The target was a barstar (barnase inhibitor) superfamily protein from Rhodobacterales, possibly a single domain of it.

Target sequence: MLRKVAIDCLAIQDWETFHDAFEQAFGFPGWYGRNLNAWIDCMTHLDEDGMSDFKALPDEIVILELSNANELKRIAPDILTATLEMTAFCNWRRAERGDPPLLLVSCYA

Starting nanobody, numbered sequentially along the chain: QVQLQESGGGLVQAGGSLRLSCAASGSISIVIAWTWYRQAPGKQREWVATMFASGLKVYASSVEGRFTLSRDNAKNTVYLQMNSLKPEDTAVYYCNLYTGAGDYWGQGTQVTVSS

This is the structural model for those sequences.
Amino acid sequence: MLRKVAIDCLAIQDWETFHDAFEQAFGFPGWYGRNLNAWIDCMTHLDEDGMSDFKALPDEIVILELSNANELKRIAPDILTATLEMTAFCNWRRAERGDPPLLLVSCYA
Amino acid sequence: QVQLQESGGGLVQAGGSLRLSCAASGSISIVIAWTWYRQAPGKQREWVATMFASGLKVYASSVEGRFTLSRDNAKNTVYLQMNSLKPEDTAVYYCNLYTGAGDYWGQGTQVTVSS
Repeated sequence: MLRKVAIDCLAIQDWETFHDAFEQAFGFPGWYGRNLNAWIDCMTHLDEDGMSDFKALPDEIVILELSNANELKRIAPDILTATLEMTAFCNWRRAERGDPPLLLVSCYA
Repeated sequence: QVQLQESGGGLVQAGGSLRLSCAASGSISIVIAWTWYRQAPGKQREWVATMFASGLKVYASSVEGRFTLSRDNAKNTVYLQMNSLKPEDTAVYYCNLYTGAGDYWGQGTQVTVSS
């Protein structure tokens, strides 16, 4: 079962707006530290109760639809690269604890 | 086959510094990330820091600002510079290398921080 979450990359110009975009899309918890460690922790646990407003069901895979990623690649390519690398790392952390992968990325850049 | 060797651990007073090294040898395929973990006696293994192939570095909140990752690609070695050490940093530190062909672990190096 696929569950799509759209991130409009036109809203992202720097790390502050990166955190804004993901916090809005997933409803990260009120103690969200707005750093990459916190992002990885939240995105690794989207299937857990009590973390984020968003919750993936046991058979769901979350598709991150990065719309307008070509513009993010142009203005802040390091942020796009980091998003892709950290998403893969979230899946690896899940595999390390014996859990199925959770995240897929869809984008045109 | 990839082998990892950690080194640089030891005994240091609180406030001191150590630099850990993780050297990889063997047939290394495409690197995805280097990660440091630590484990104190009686506790679960704790993530410390990760360096991605792009050079992006991410740190646990407990070490951010005190620990710094770097690497030497010619030597296939990653370093963890640990400054302002605290007794709660005492642990065995493990290096993990995640590649397209799988992940690999070192045997660990002991860091002991005395008060």

All structures and outcomes here were computed, with a predicted interface rather than an assay deciding each result.

## Trial 1: positions 32 and 103

With the starting nanobody as the baseline, I to R at position 32 and D to S at position 103 greatly raised predicted affinity for the target. Position 32, in CDR1, had no persistent contact before or after. In CDR3, D103 had rested against the target's W92, a contact that serine gave up. The binder's framework residue Y37 also lost its contact with W92 and its hydrogen bond to the target's E96.

These losses did not explain the gain. Both mutations made the binder more positive, which may have suited a surface bearing acidic residues such as E96, but neither was tested alone. The pair was carried forward as the new baseline.

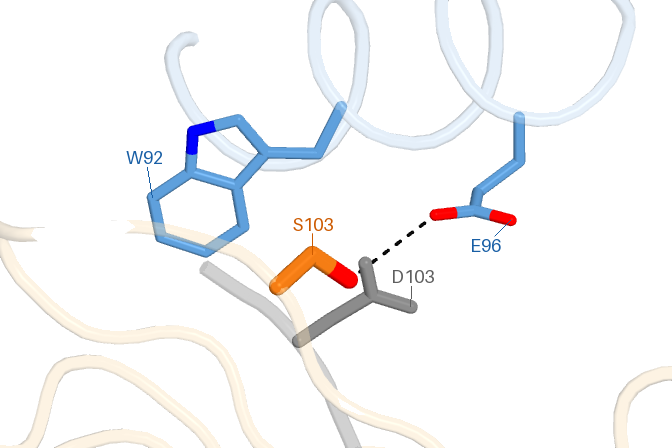
D to S at position 103 near the target's W92 and E96, with the old side chain gray, the new one orange and target residues blue. Only one of the repeated predictions is pictured each time, with dashes for its possible hydrogen bonds; the text goes by what most predictions agree on, which may be fewer bonds.

## Trial 2: positions 54 and 59

The binder bearing S to H at position 54 and Y to I at position 59 was predicted to engage the target far less tightly than the baseline did. Both sites lay in CDR2. S54 had hydrogen-bonded to the target's E85 through backbone and side chain, while Y59 had only grazed the target's N37.

The variant could not be placed reliably on the target. A bulky imidazole may have fitted poorly where a small hydroxyl had served, but the isoleucine could also have contributed. The baseline stood.

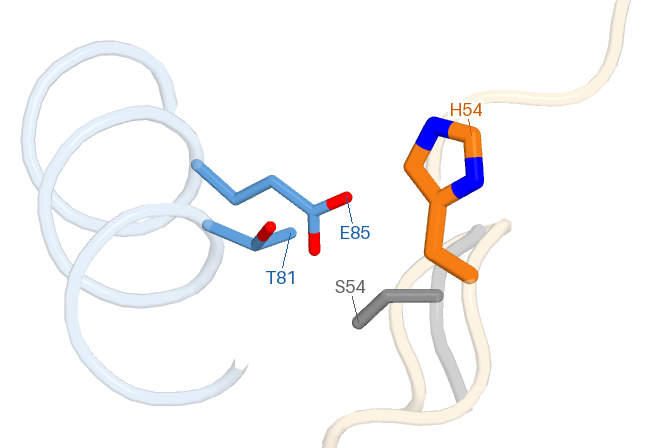
S to H at position 54, with the target's T81 and E85.

## Trial 3: positions 32 and 98

R to G at position 32, together with Y to R at position 98, was computed to be affinity-reducing. Position 32 still had no regular partner, and arginine at CDR3 position 98 lay against the target's W92 as tyrosine had. The binder's Y37 gained contact with the target's E96, while its V58 lost contact with the target's N37.

These modest shifts gave no clear cause. Glycine removed a charge and may have loosened CDR1, but its effect could not be separated from that of R98. Neither mutation was kept.

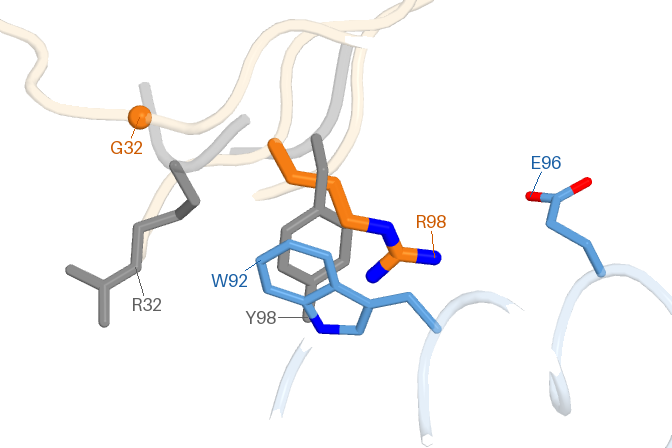
Y to R at position 98 and R to G at position 32, with the target's W92 and E96.

## Trial 4: position 59

According to the prediction, Y to N at position 59 likely enhanced binding. Where tyrosine had merely brushed the target's N37, the asparagine variant formed a backbone hydrogen bond to it. The binder's T35 also came against the target's F89, and its W47 against the target's R93.

Because the new bond involved backbone, the smaller polar side chain may have acted indirectly, letting this stretch of CDR2 settle more snugly on the target. N59 joined the baseline.

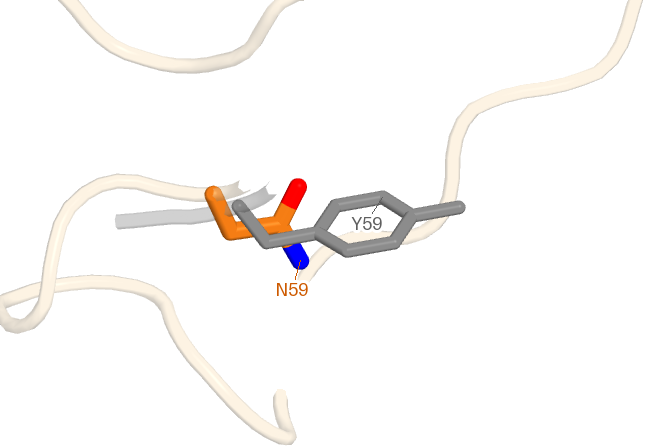
Y to N at position 59, with no target residue near enough to be drawn.

## Trial 5: positions 54 and 56

Relative to the baseline, S to T at position 54 and L to Y at position 56 sharply lowered predicted affinity. S54 had supplied the hydrogen bonds to the target's E85, and L56, also in CDR2, had nestled among the target's L36, A82 and M86.

No dependable binding arrangement emerged. Threonine retained a hydroxyl but added a branch near the backbone, and tyrosine brought a long ring with a polar tip to a nonpolar patch. Either could have crowded the site, and both were dropped.

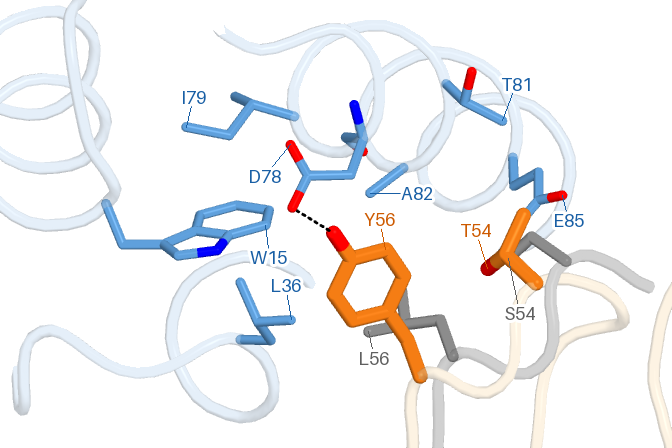
L to Y at position 56 and S to T at position 54, with target residues including L36, A82 and E85.

## Trial 6: positions 52 and 58

With F to A at position 52 and V to G at position 58, the binder was expected to hold the target much more weakly than the baseline did. In CDR2, F52 had covered the target's E85, M86 and F89, while V58 had met its L36, N37 and I40.

The modelled complex became uncertain. Stripping both side chains probably removed much of the nonpolar surface buried against the target's helices, although the share of each was unknown. The baseline was retained.

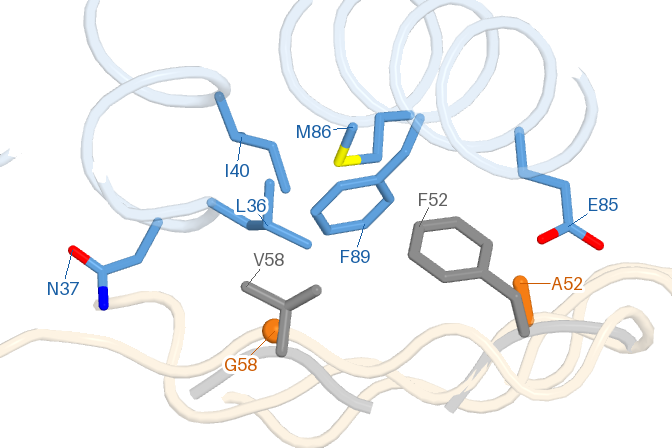
F to A at position 52 and V to G at position 58, laid onto the baseline's pose near the target's L36, I40, M86 and F89.

## Trial 7: position 56

L to Q at position 56 was strongly affinity-reducing in the prediction. Glutamine still reached the target's L36 but no longer touched A82 or M86. Farther off, the binder's T35 parted from the target's F89 and its W47 from R93.

This mutation isolated the value of L56. Glutamine is similar in size to leucine, but its amide is costly to bury without hydrogen-bond partners, so the patch appeared to need hydrocarbon of the right shape. Leucine stayed.

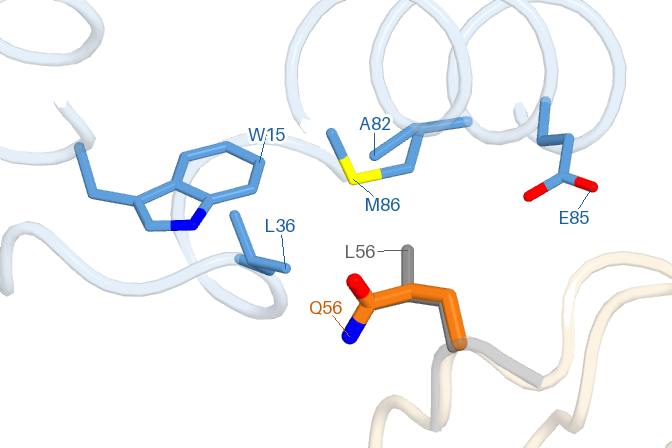
L to Q at position 56, with target residues including L36, A82 and M86.

## Trial 8: positions 32 and 52

Judging from the model, R to K at position 32 and F to I at position 52 likely diminished binding severely. In this baseline R32 lay against the target's W92, and F52 spanned the target's E85, M86 and F89.

The variant found no trustworthy position on the target. Lysine preserved charge and isoleucine preserved hydrophobicity, but each replaced a flat group well suited to meeting an aromatic ring. Shape may therefore have mattered at one or both sites. Neither mutation was adopted.

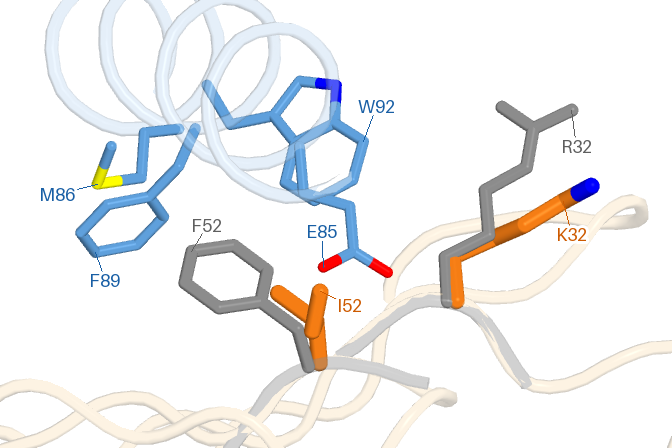
F to I at position 52 and R to K at position 32, laid onto the baseline's pose near the target's E85, M86, F89 and W92.

## Trial 9: position 33

A to Q at position 33 kept predicted affinity at about the baseline level. This CDR1 residue exchanged contact with the target's W92 for contact with F89. The binder's Y37 and N96 moved against W92, while its T35 left F89 and its W105 left the target's E96.

The site evidently had room for a longer polar side chain, with gains and losses perhaps cancelling. The baseline kept alanine.

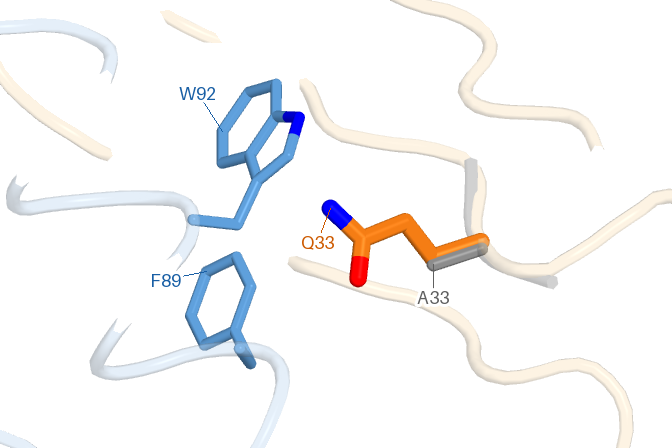
A to Q at position 33, with the target's F89 and W92.

## Trial 10: positions 50 and 52

The binder carrying T to R at position 50 and F to L at position 52 was modelled as engaging the target far less tightly than the baseline. Both original CDR2 residues had touched the target's F89, with F52 also reaching E85 and M86.

The prediction did not settle on a credible complex. Arginine may have been too long and charged for the space beside F89, and leucine may have covered less surface than the phenyl ring. The pair was discarded.

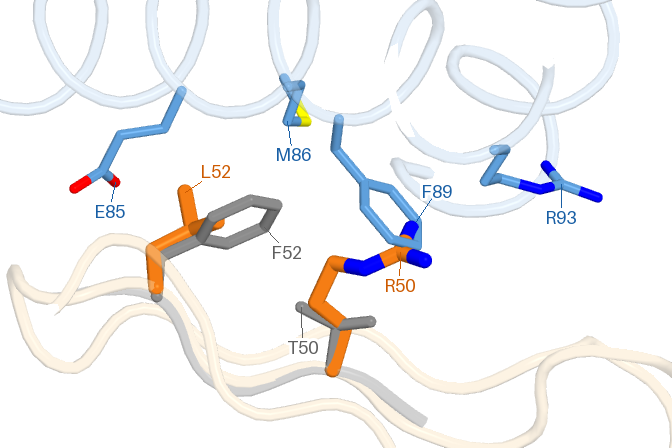
T to R at position 50 and F to L at position 52, laid onto the baseline's pose near the target's E85, M86, F89 and R93.

## Trial 11: positions 59 and 103

N to Y at position 59, combined with S to H at position 103, was predicted to be heavily affinity-reducing. Restoring tyrosine replaced the backbone hydrogen bond to the target's N37 with a glancing contact. H103 reached the target's W92, as did the binder's N96 and T35, the latter leaving the target's F89.

The reversal agreed with trial 4, though histidine may have added to the penalty. Extra contact with W92 did not rescue the design, and the baseline was unchanged.

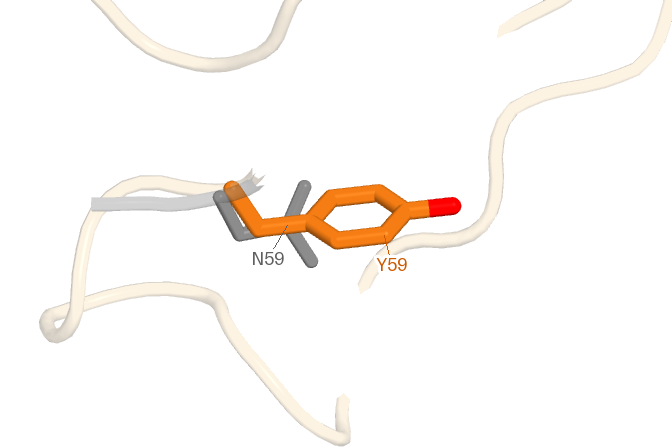
N to Y at position 59, with no target residue within drawing range.

## Trial 12: positions 54 and 58

In the computed comparison, S to R at position 54 and V to W at position 58 likely weakened binding greatly. S54 had been hydrogen-bonded to the target's E85, and V58 had fitted against its L36, N37 and I40.

No convincing pose remained. Arginine could in principle pair with glutamate, and tryptophan offers ample nonpolar surface, but both were much larger than the residues they replaced. Crowding at either site was plausible, and neither was retained.

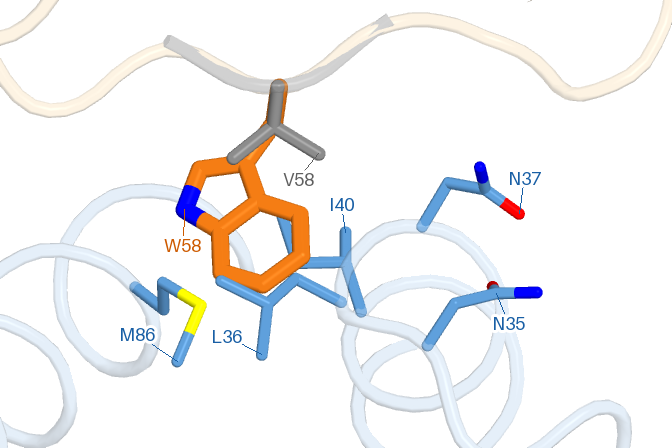
V to W at position 58, laid onto the baseline's pose near target residues including L36, N37 and I40.

## Trial 13: positions 35 and 56

Against the baseline, T to Y at position 35 and L to V at position 56 lowered predicted affinity by a wide margin. Y35, in CDR1, still touched the target's F89. V56 kept the target's L36 and A82 but fell short of M86. The binder's W47 and V58 lost the target's N37, and its Y98 lost W92, despite new hydrogen bonds from binder Y37 to target E96 and binder E64 to target N37.

Valine may have underfilled the patch, or the larger tyrosine may have shifted the binder. Both mutations were set aside.

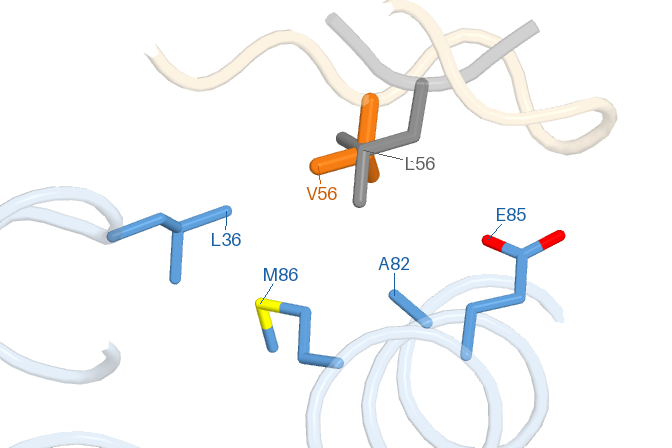
L to V at position 56, with the target's L36, A82, E85 and M86.

## Trial 14: positions 50 and 52

With T to V at position 50 and F to D at position 52, the binder was expected to engage the target much less tightly than the baseline did. T50 had met the target's F89, and F52 its E85, M86 and F89, but the variant's placement was too uncertain to assign contacts.

Valine closely matches threonine in shape, whereas aspartate replaced a ring with a negative charge beside the target's acidic E85. Aspartate was thus the likelier cause, though not an isolated one. The baseline held.

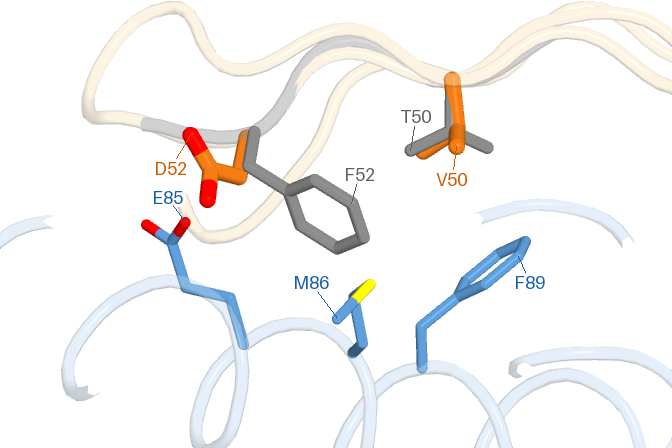
F to D at position 52 and T to V at position 50, laid onto the baseline's pose near the target's E85, M86 and F89.

## Trial 15: position 98

Y to L at position 98 was computed to be affinity-reducing. Leucine still touched the target's W92, now joined there by the binder's Y37, N96 and S103. The binder's T35 lost the target's F89, and its W105 lost E96.

A branched aliphatic group may have matched the tryptophan's face less well than a flat side chain did. Again, more neighbors around W92 did not mean a better design, and tyrosine remained.

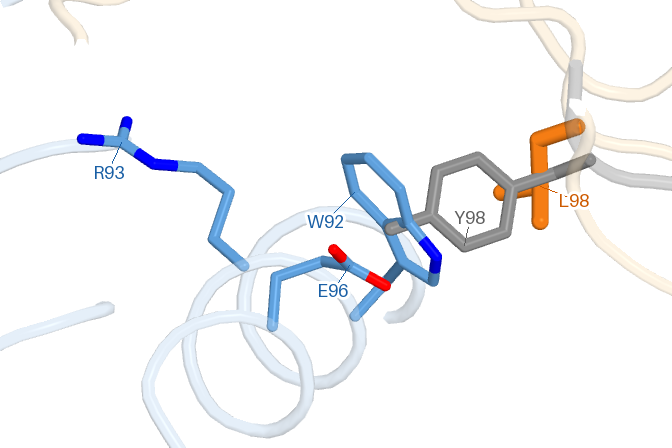
Y to L at position 98, with the target's W92, R93 and E96.

## Trial 16: positions 50 and 98

By the model's account, T to A at position 50 and Y to R at position 98 likely enhanced binding. A50 kept the contact with the target's F89, and R98 kept that with W92. The binder's V58 lost the target's N37, so the contacts alone did not explain the gain.

Alanine may have eased the fit beside F89, while arginine's flat, positive guanidinium can lie on a tryptophan ring. R98 had also appeared in the unsuccessful trial 3, with a different partner and baseline, so neither mutation could claim the credit alone. Both entered the baseline.

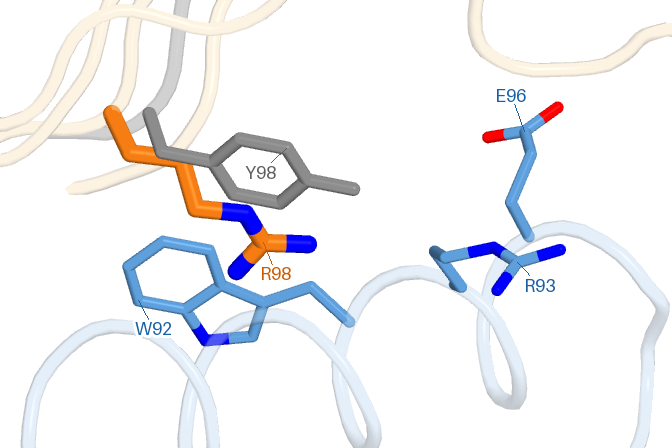
Y to R at position 98, with the target's W92, R93 and E96.

## Trial 17: position 54

Compared with the new baseline, S to H at position 54 lowered predicted affinity. Histidine preserved the backbone and side-chain hydrogen bonds to the target's E85 and added close contact with T81 and E85.

The contacts did not account for the decline. The larger ring may have carried a steric or desolvation cost, consistent with the poor showing of every variant that enlarged this residue. Serine was kept.

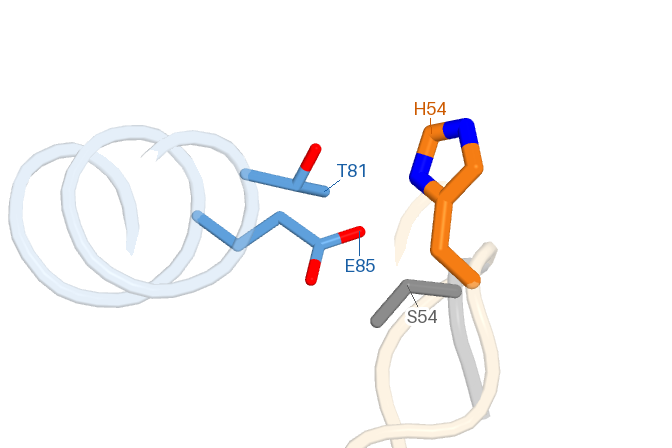
S to H at position 54, with the target's T81 and E85.

## The final design

The best design was that of trial 16, which differed from the start by R32, A50, N59, R98 and S103. Its interface was modelled with confidence, and its predicted binding was far better than the starting nanobody's.

Final sequence: QVQLQESGGGLVQAGGSLRLSCAASGSISIVRAWTWYRQAPGKQREWVAAMFASGLKVNASSVEGRFTLSRDNAKNTVYLQMNSLKPEDTAVYYCNLRTGAGSYWGQGTQVTVSS

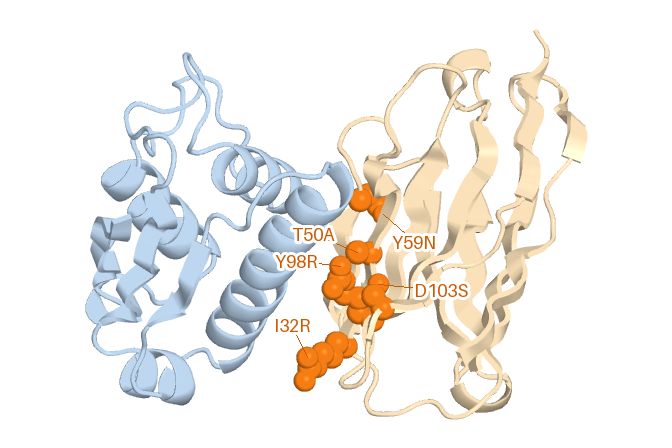
The final complex, with the target pale blue, the binder pale orange and the side chains that differ from the start shown as orange spheres.

## What the predictions favored

The predictions favored a closely fitted, largely nonpolar CDR2 against the target's helices. The clearest requirement was leucine at binder position 56, facing the target's L36, A82 and M86. Phenylalanine at 52, against E85 and F89, and valine at 58, against L36 and I40, also appeared important, although they were only changed in pairs. Polar anchors came from a small serine at 54, bonded to the target's E85, and asparagine at 59, with its backbone bond to N37.

Beside the target's F89, the favored design had small residues at binder positions 35 and 50. Against W92 it had a flat side chain at 98, arginine when paired with A50, while position 33 accepted alanine or glutamine. R32 and S103 were favored as a pair. The framework completed the interface: W47 lay across the target's N37, I40, F89 and R93, and Y37 and W105 met the target's E96, which formed a salt bridge with the binder's R45.

The predictions argued against a polar residue at 56, extra bulk at 54, a return to tyrosine at 59 and leucine at 98. Less directly, they discouraged removing the ring at 52 or greatly resizing 58. Added contacts, especially around the target's W92, were not in themselves a sign of tighter predicted binding.